# Stepwise redesign of a nanobody against an LpdD-like protein

The target was an LpdD-like chaperone-like domain-containing protein from Paenibacillaceae.

Target sequence: MSSQKIDSKWSEAIRIRSIRMGVDVAFIVTGGKAHIGAAATAYWSEDGNVRVNALSLPGHREEELAAELATMASRSLRRTVAVVAGLHFEQPTKQDIEAIVAEARNKMKQVLNGESGTTE

Starting nanobody, numbered sequentially: QVKLEESGGGLVQAGGSLRLSCAASGSTKRIFKLGWFRQAPGKEREFVADILLFFGDTYYADSVKGRFTIYRDNYKNTVYLQMNSLKPEDTAVYYCNAPSISGSGPYWGQGTQVTVSS

Backbone model:
Amino acid sequence: MSSQKIDSKWSEAIRIRSIRMGVDVAFIVTGGKAHIGAAATAYWSEDGNVRVNALSLPGHREEELAAELATMASRSLRRTVAVVAGLHFEQPTKQDIEAIVAEARNKMKQVLNGESGTTE
Amino acid sequence: QVKLEESGGGLVQAGGSLRLSCAASGSTKRIFKLGWFRQAPGKEREFVADILLFFGDTYYADSVKGRFTIYRDNYKNTVYLQMNSLKPEDTAVYYCNAPSISGSGPYWGQGTQVTVSS
Repeated sequence: MSSQKIDSKWSEAIRIRSIRMGVDVAFIVTGGKAHIGAAATAYWSEDGNVRVNALSLPGHREEELAAELATMASRSLRRTVAVVAGLHFEQPTKQDIEAIVAEARNKMKQVLNGESGTTE
Repeated sequence: QVKLEESGGGLVQAGGSLRLSCAASGSTKRIFKLGWFRQAPGKEREFVADILLFFGDTYYADSVKGRFTIYRDNYKNTVYLQMNSLKPEDTAVYYCNAPSISGSGPYWGQGTQVTVSS
């Protein structure tokens, strides 16, 4: 169930922009007082496995989210994908974090289906 | 450091079922995905299935789609592989895998043997 009507607070707070790099794609994921917190690259290896490298800056914890977004996008597009993520919200509750993660996933699905996004 | 412990392997007749478990312990905050690979004698290790830990999305190799189901316990770092309609071709050592975010290489369990008799 895509429940944009259940919690629209995060729908306007989280944005994804795409940048083409030939046949491949980079995504910029922002929210709140955004600045770069993590980056991930996902790519297909010849064994049929999508592999990911990710890192975060000190004091940031977006690398798991960036890695999952990159994996999802790489699998959907069957291309190499990079994700740069900067999500910074003041003192989120556990429920807020779950909703932020769910909305980031929802936004990526929309972009991959061609419903929203920015070209180069 | 992440430690992966597999269990649930065994001998089963063709058409039967098994459920594998993989328990992750240690520095598990840095893993984003858990999954299964398998290696039959004389063959290369091949992907079976995985699950994204935050999103819950699952992915399967074509050879097991519709027969195997991967899922996790929401409150534990444990992933299960339900294997139904097993075939002799599914005979392999099954390994749990968690890729490393740092790029230092993936974490692997020691493997659990699954043997499907005809």

All structures and effects on binding were computed, not measured.

## 1. Phe54Val and Ile101Val

Replacing Phe54 and Ile101 of the nanobody with valine was computed to be unfavorable. Phe54, in CDR2, had rested against target Glu64, Leu65 and Glu68, and Ile101, in CDR3, against target Ala54, Glu63 and Glu64. The variant could not be placed reliably, perhaps because valine was too short at one or both sites. The starting design remained the parent sequence.

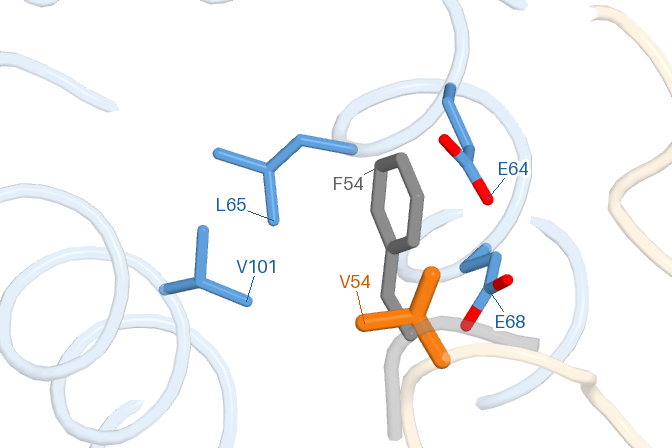
Phe54Val near target Glu64, Leu65, Glu68 and Val101, with the old side chain gray, the new one orange and target residues blue. Throughout, dashed lines are the polar contacts of just the one model drawn; only those that persist from model to model count as bonds in the text.

## 2. Phe55Asn and Ile101Val

Phe55Asn with Ile101Val was computed to be strongly unfavorable. The CDR2 residue Phe55 had covered a largely nonpolar helical patch formed by target Leu65, Glu68, Leu69, Met72, Val101 and Arg105. No dependable binding mode emerged. A small, polar asparagine probably suited this patch poorly, although Ile101Val may have contributed.

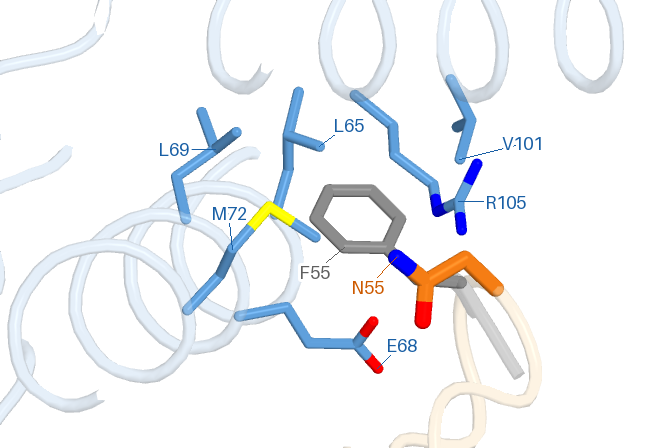
Phe55Asn, overlaid on the earlier pose, near target Leu65, Leu69, Met72 and Arg105.

## 3. Lys33Arg and Gly105Ser

The computed effect of Lys33Arg and Gly105Ser was favorable, and both entered the parent sequence. In CDR1, Arg33 kept the lysine's hydrogen bond to the backbone of target Val50 and also reached target Thr71, adding a hydrogen bond and packing. Its positive charge still lay near target Arg75. CDR3 position 105 made no stable contact before or after, so the longer arginine was the likelier source of the gain.

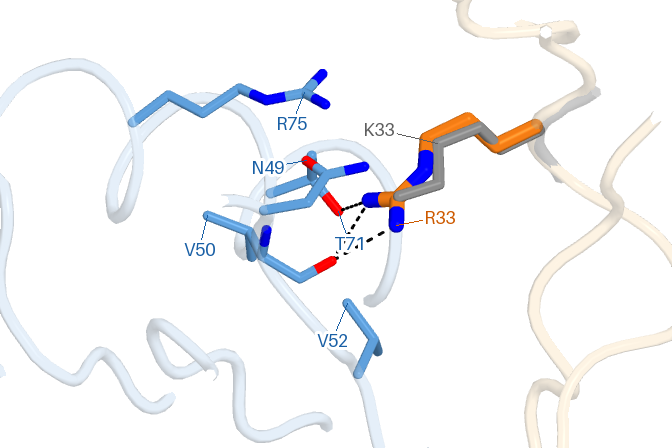
Lys33Arg near target Asn49, Val50, Thr71 and Arg75.

## 4. Leu52Gln and Phe55Gln

Introducing Leu52Gln and Phe55Gln into CDR2 was computed to be highly unfavorable. Leu52 had lain against target Glu68 and Thr71, beside the patch covered by Phe55. With amides at both sites, the complex could not be modelled with confidence, suggesting that this helical face needed hydrophobic partners despite its charged residues.

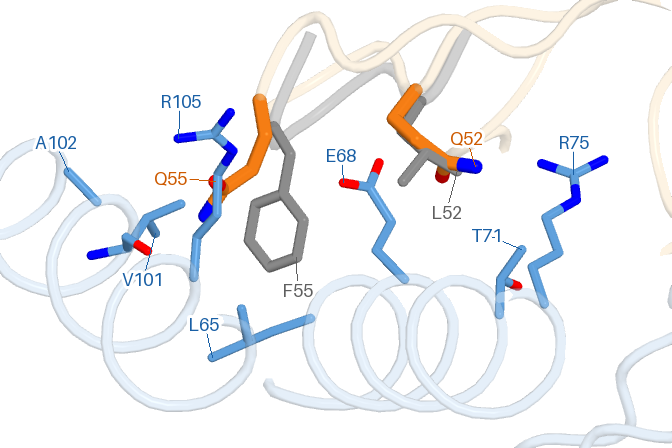
Phe55Gln and Leu52Gln, overlaid on the earlier pose, near target Leu65, Glu68, Thr71 and Arg105.

## 5. Lys29Arg, Arg33Phe and Leu53Ile

Together, Lys29Arg, Arg33Phe and Leu53Ile were computed to be very unfavorable. Lys29 had only grazed target Glu64, and Leu53 had bonded to target Glu68 through its backbone. Phe33 was the largest chemical change, placing a rigid ring where arginine had bonded to target Val50 and Thr71. The ring may have fitted badly, but the pose was too uncertain to tell.

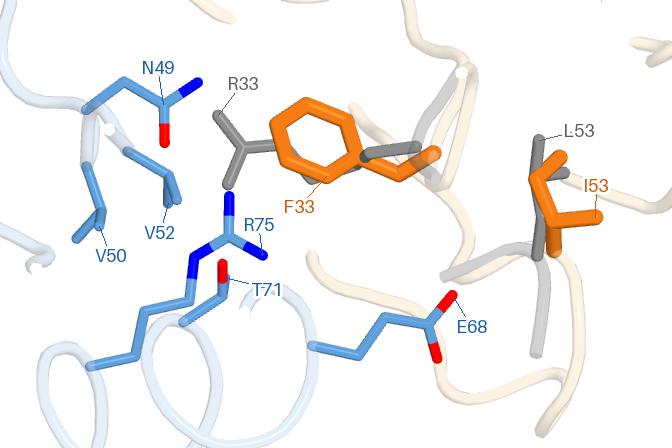
Arg33Phe and Leu53Ile, overlaid on the earlier pose, near target Val50, Glu68, Thr71 and Arg75.

## 6. Phe54Leu, Phe55Asn and Ile101Trp

The combination of Phe54Leu, Phe55Asn and Ile101Trp was computed to be strongly unfavorable. Phe54Leu preserved hydrophobic character, whereas Asn55 again put a polar group at the nonpolar patch. Tryptophan may also have crowded the site where Ile101 fitted among target Ala54, Glu63, Glu64 and Ala67. No reliable pose was available to separate these effects.

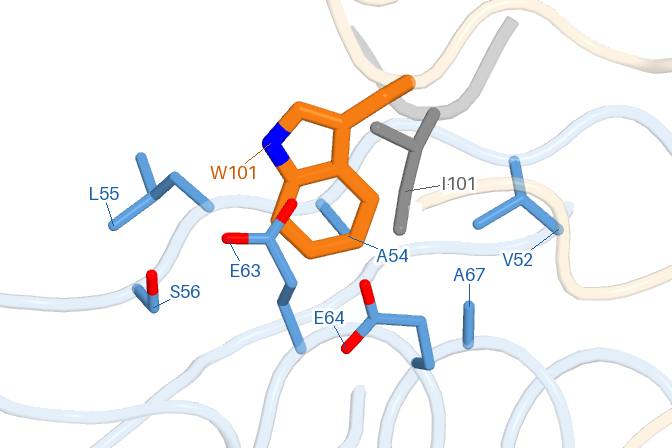
Ile101Trp, overlaid on the earlier pose, near target Ala54, Glu63, Glu64 and Ala67.

## 7. Ile31Lys and Ile101Val

For Ile31Lys with Ile101Val, the computed effect was markedly unfavorable. CDR1 position 31 only brushed target Glu64 in either form. Val101 kept the backbone hydrogen bond with target Ala54 but lost the isoleucine's packing, and nanobody Arg33 lost contact with target Thr71. The methyl group missing from valine thus appeared to matter, although an indirect effect of Lys31 was possible.

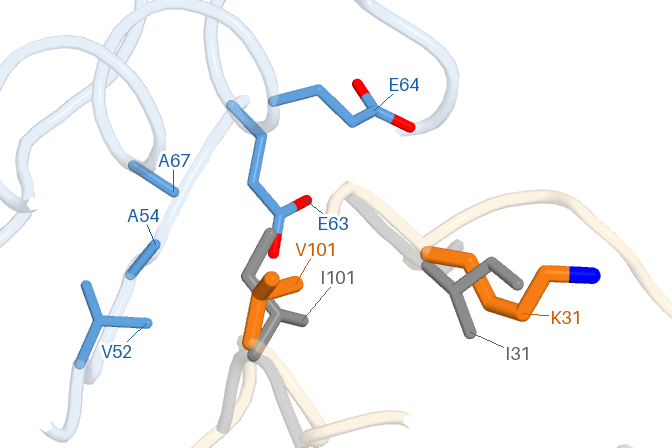
Ile101Val and Ile31Lys near target Ala54, Glu63, Glu64 and Ala67.

## 8. Arg30Lys, Leu53Pro and Asp57Gln

Arg30Lys, Leu53Pro and Asp57Gln were jointly computed to be highly unfavorable. In the parent sequence, Arg30 of CDR1 formed a salt bridge with target Glu63, and Asp57 of CDR2 paired with target Arg105 and Lys109. Lysine offered less reach and glutamine no charge, while proline lacked the backbone NH with which position 53 probably bonded to target Glu68. Any of these could explain why the variant found no convincing pose.

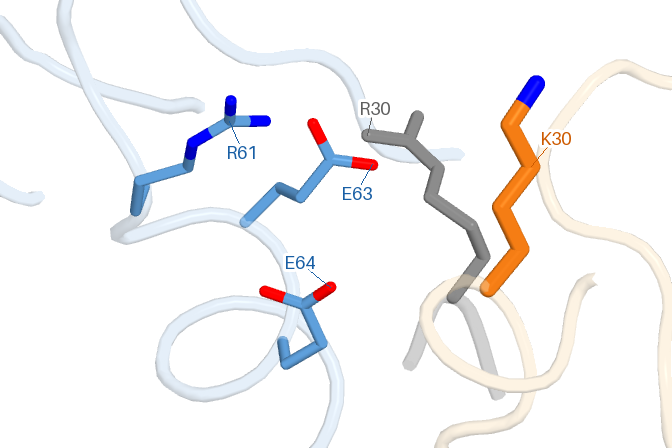
Arg30Lys, overlaid on the earlier pose, near target Arg61, Glu63 and Glu64.

## 9. Phe54Leu, Phe55Leu and Ser104Thr

The replacements Phe54Leu, Phe55Leu and Ser104Thr were computed to be favorable and were carried forward. Both leucines retained backbone hydrogen bonds to target Glu68. Leu54 met target Leu65 and Val101, which Phe55 had covered, while Leu55 stayed on target Leu69 and Met72 and gained a backbone bond to target Arg105. The leucines seemed to share the patch well enough to offset lost contacts of nanobody Arg33 with target Thr71 and framework Phe47 with target Asn49. Thr104 made no lasting contact.

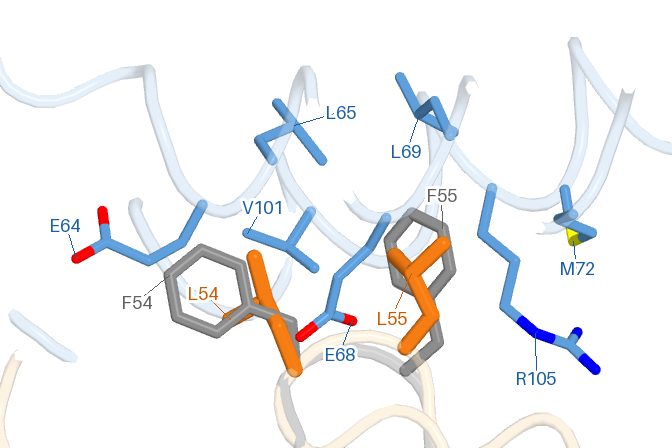
Phe55Leu and Phe54Leu near target Leu65, Glu68, Leu69, Met72, Val101 and Arg105.

## 10. Pro99Gly and Ser102Asn

In CDR3, Pro99Gly and Ser102Asn were computed to be favorable, giving a new parent sequence. Ser102 had only skimmed an adjacent target strand. Asn102 paired backbone to backbone with target Val52 and hydrogen-bonded to target Asn53 and the backbone of Ala54, while the backbone of nanobody Thr104 reached target Arg51. A short amide appeared well matched to this strand edge. Gly99 made no stable contact but may have freed the loop to settle there.

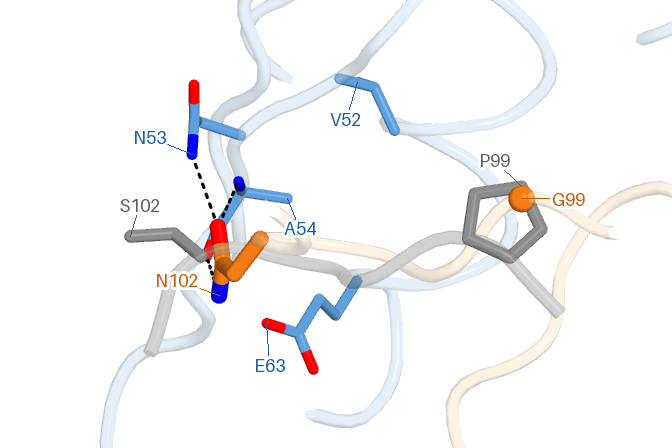
Ser102Asn and Pro99Gly near target Val52, Asn53 and Ala54.

## 11. Arg30Asn and Leu55Glu

Pairing Arg30Asn with Leu55Glu was computed to be very unfavorable. Asparagine could not reproduce the salt bridge to target Glu63, and glutamate brought a negative charge to a site bordered by target Glu68 and Leu69. Either change could account for the poorly defined complex, and nearby target Arg105 evidently did not compensate.

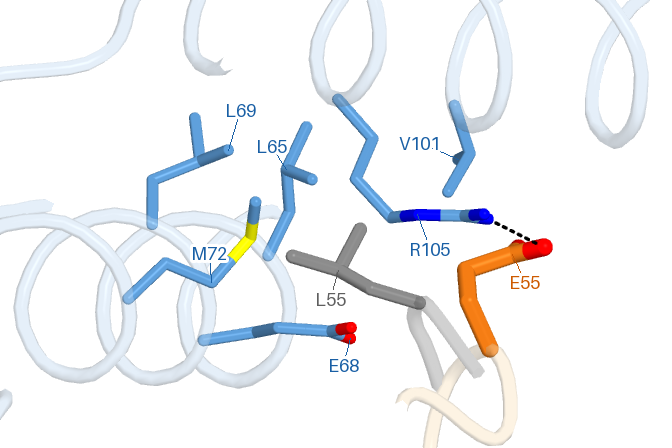
Leu55Glu near target Glu68, Leu69, Met72 and Arg105.

## 12. Leu52Asn, Ile101Val and Ser105Lys

A strongly unfavorable effect was computed for Leu52Asn, Ile101Val and Ser105Lys. Leu52 had packed against target Glu68, Thr71 and Met72, and Ile101 against target Ala54, Glu64 and Ala67, so the replacements probably weakened both hydrophobic anchors. Lys105 also added positive charge where serine had lightly touched target Arg51. The resulting pose was unreliable.

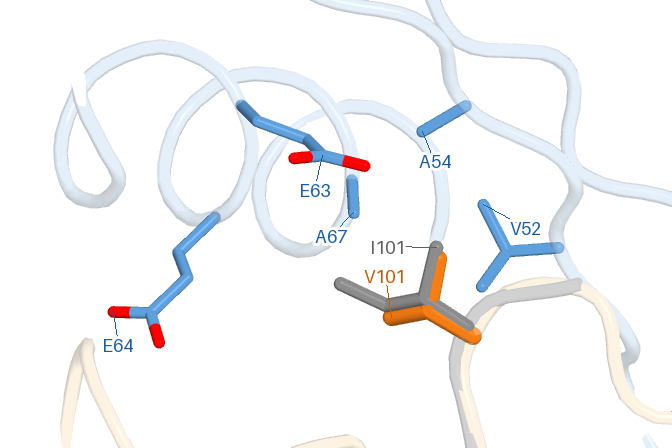
Ile101Val near target Ala54, Glu64 and Ala67.

## 13. Asp57His, Thr104Glu and Ser105Asp

Asp57His, Thr104Glu and Ser105Asp were computed to be unfavorable as a set. His57 still contacted target Met72 and Arg105 but lacked the aspartate's salt bridges to target Arg105 and Lys109. Asp105 gained a salt bridge to target Arg51, whereas Glu104 lost the backbone bond to that residue, and CDR3 shifted its pairing with the strand. The new charge pair apparently did not make up for these losses.

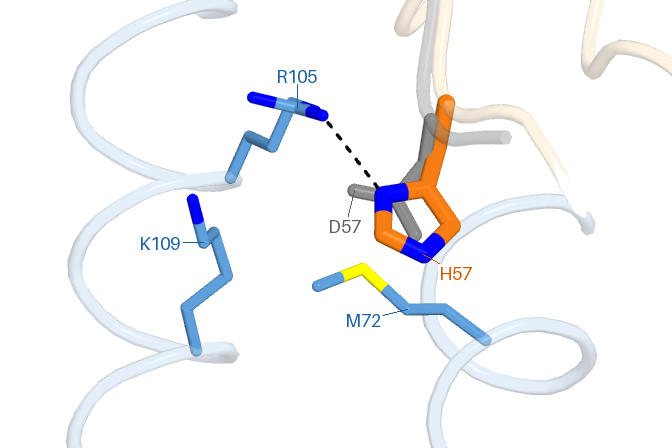
Asp57His near target Met72, Arg105 and Lys109.

## 14. Arg33Ala and Leu53Tyr

Arg33Ala with Leu53Tyr was computed to be roughly neutral, and the parent sequence was kept. Alanine gave up packing against target Asn49 but removed a positive charge near target Arg75, effects that may have cancelled. Tyr53 preserved the backbone bond to target Glu68, consistent with a position that worked mainly through its main chain.

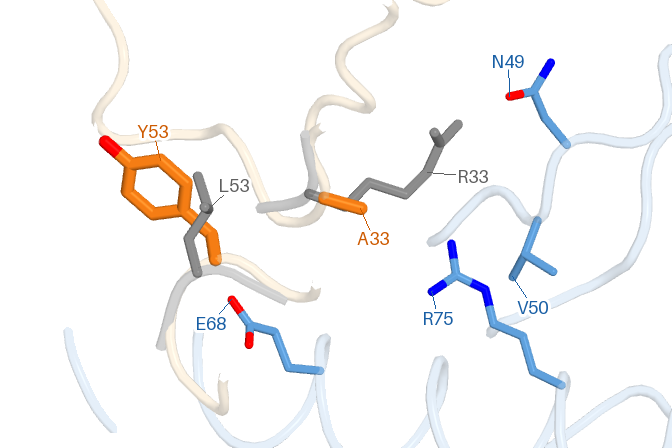
Arg33Ala and Leu53Tyr near target Asn49, Val50, Glu68 and Arg75.

## 15. Asp57Phe and Asn102Gln

The computed outcome of Asp57Phe and Asn102Gln was markedly unfavorable. Phe57 lay against target Met72, Arg105 and Lys109 but could form no salt bridges. Gln102, only a methylene longer than asparagine, lost the hydrogen bonds to target Val52, Asn53 and Ala54. Packing seemed a poor substitute for charge at position 57, and an amide alone seemed insufficient at 102.

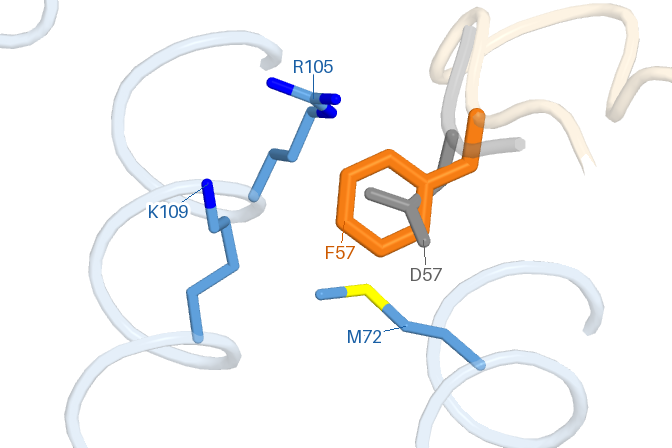
Asp57Phe near target Met72, Arg105 and Lys109.

## 16. Gly56Ser, Tyr59Ser and Asn102Ala

Combining Gly56Ser, Tyr59Ser and Asn102Ala was computed to be highly unfavorable. In CDR2, Ser59 lost the tyrosine's packing against target Arg75, and Ser56 lost the glycine's faint contact with target Arg105. Ala102 gave up the asparagine's hydrogen bonds to the strand. New backbone bonds from nanobody Ile101 and Gly103 apparently could not offset the loss of the ring and the amide.

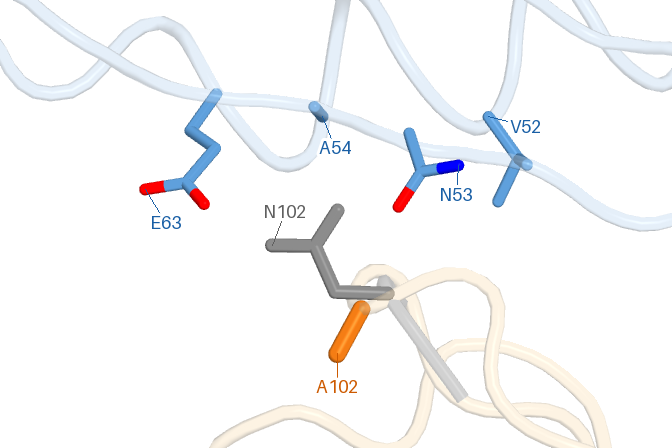
Asn102Ala near target Val52, Asn53 and Ala54.

## 17. Asp50Val, Leu53Ile and Tyr59Phe

The CDR2 replacements Asp50Val, Leu53Ile and Tyr59Phe were computed to be favorable and joined the parent sequence. Nanobody Val50 exchanged a salt bridge with target Arg75 for packing against it. Phe59 contacted both target Arg75 and Met72, framework Phe47 also met Arg75, and nanobody Arg33 no longer sat close to that like charge. Nonpolar enclosure of the long arginine side chain may have outweighed the lost ion pair. Ile53 kept the backbone bond to target Glu68, suggesting that it had not been the main problem in step 5.

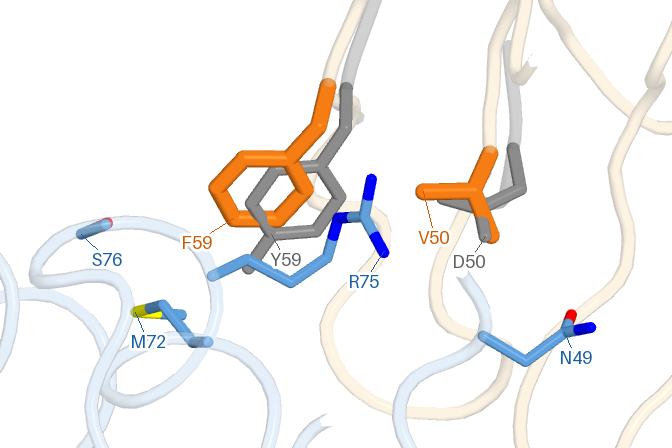
Tyr59Phe and Asp50Val near target Met72, Arg75 and Ser76.

## 18. Arg30Asn, Leu55Tyr and Pro106Thr

Arg30Asn, Leu55Tyr and Pro106Thr were computed to be very unfavorable in combination. Arg30 had paired with target Glu63, Leu55 had occupied the nonpolar patch, and Pro106 of CDR3 had rested on target Asn49. Because phenylalanine had been accommodated at 55, the tyrosine hydroxyl was a likelier liability than the ring. The pose was uncertain, however, and the lost salt bridge or proline could equally have been responsible.

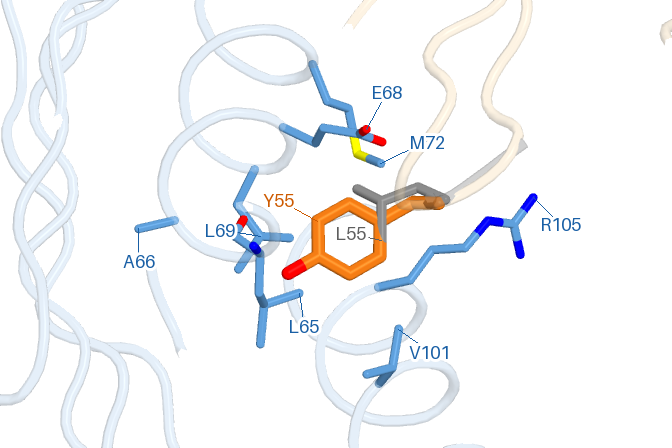
Leu55Tyr, overlaid on the earlier pose, near target Leu65, Leu69, Met72 and Arg105.

## 19. Leu52Ile, Ile53Val and Phe59Tyr

For Leu52Ile, Ile53Val and Phe59Tyr, the computed effect was strongly unfavorable. Ile52 still met target Glu68 but lost target Thr71 and Met72, and Val53 lost the backbone bond to Glu68. Tyr59 kept the same contacts as phenylalanine. Adjacent β-branched residues may have displaced CDR2, implying that shape mattered here as well as hydrophobicity.

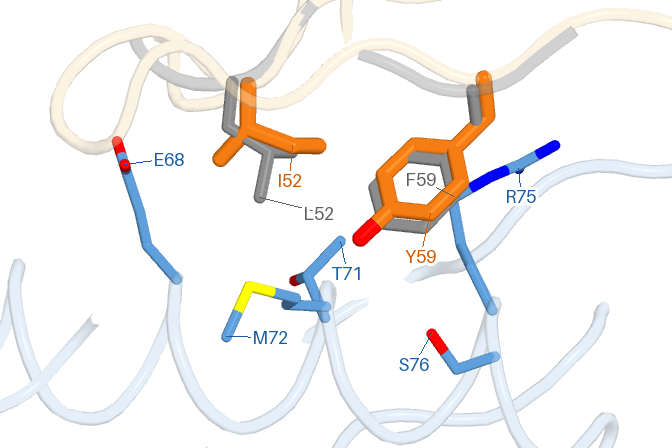
Leu52Ile and Phe59Tyr near target Glu68, Thr71, Met72 and Arg75.

## Final design and interface preferences

The best design came from step 17 and combined the replacements of steps 3, 9, 10 and 17. It had a confidently modelled interface and was computed to be far more favorable than the starting nanobody.

Final sequence: QVKLEESGGGLVQAGGSLRLSCAASGSTKRIFRLGWFRQAPGKEREFVAVILILLGDTFYADSVKGRFTIYRDNYKNTVYLQMNSLKPEDTAVYYCNAGSINGTSPYWGQGTQVTVSS

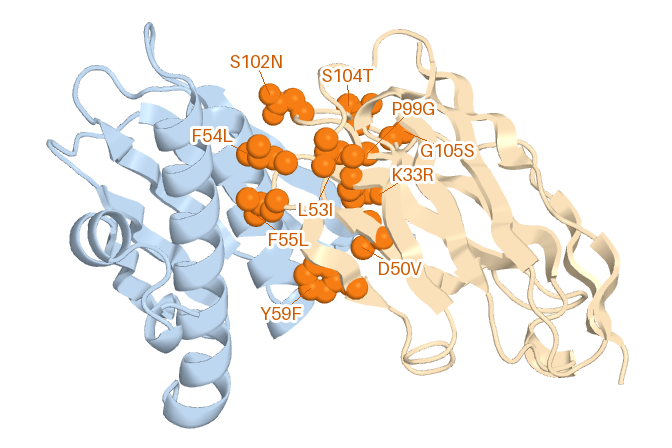
The final complex, with the target pale blue, the nanobody pale orange and side chains that differ from the start as orange spheres.

The predictions favored a hydrophobic CDR2 against the target helices. Leucines at nanobody positions 52, 54 and 55 covered the surface around target Leu65, Leu69, Met72 and Val101, while the backbone of residues 53 to 55 bonded to target Glu68. Nanobody Phe47, Val50 and Phe59 surrounded target Arg75. At the edges, complementary charges were preferred: nanobody Arg30 for target Glu63, and Asp57 for target Arg105 and Lys109. In CDR3, the models favored isoleucine at 101 for packing and asparagine at 102 for hydrogen bonding along the target strand. Positions 33 and 53 tolerated some variation.

Because replacements were made in groups, individual effects remained inferences. With that limit, the predictions argued against polar side chains at nanobody positions 52 and 55, isoleucine at 52 beside valine at 53, proline at 53, and loss of the charges at 30 and 57. They also disfavored losing the ring at 59 and making the side chains at 101 or 102 either shorter or larger.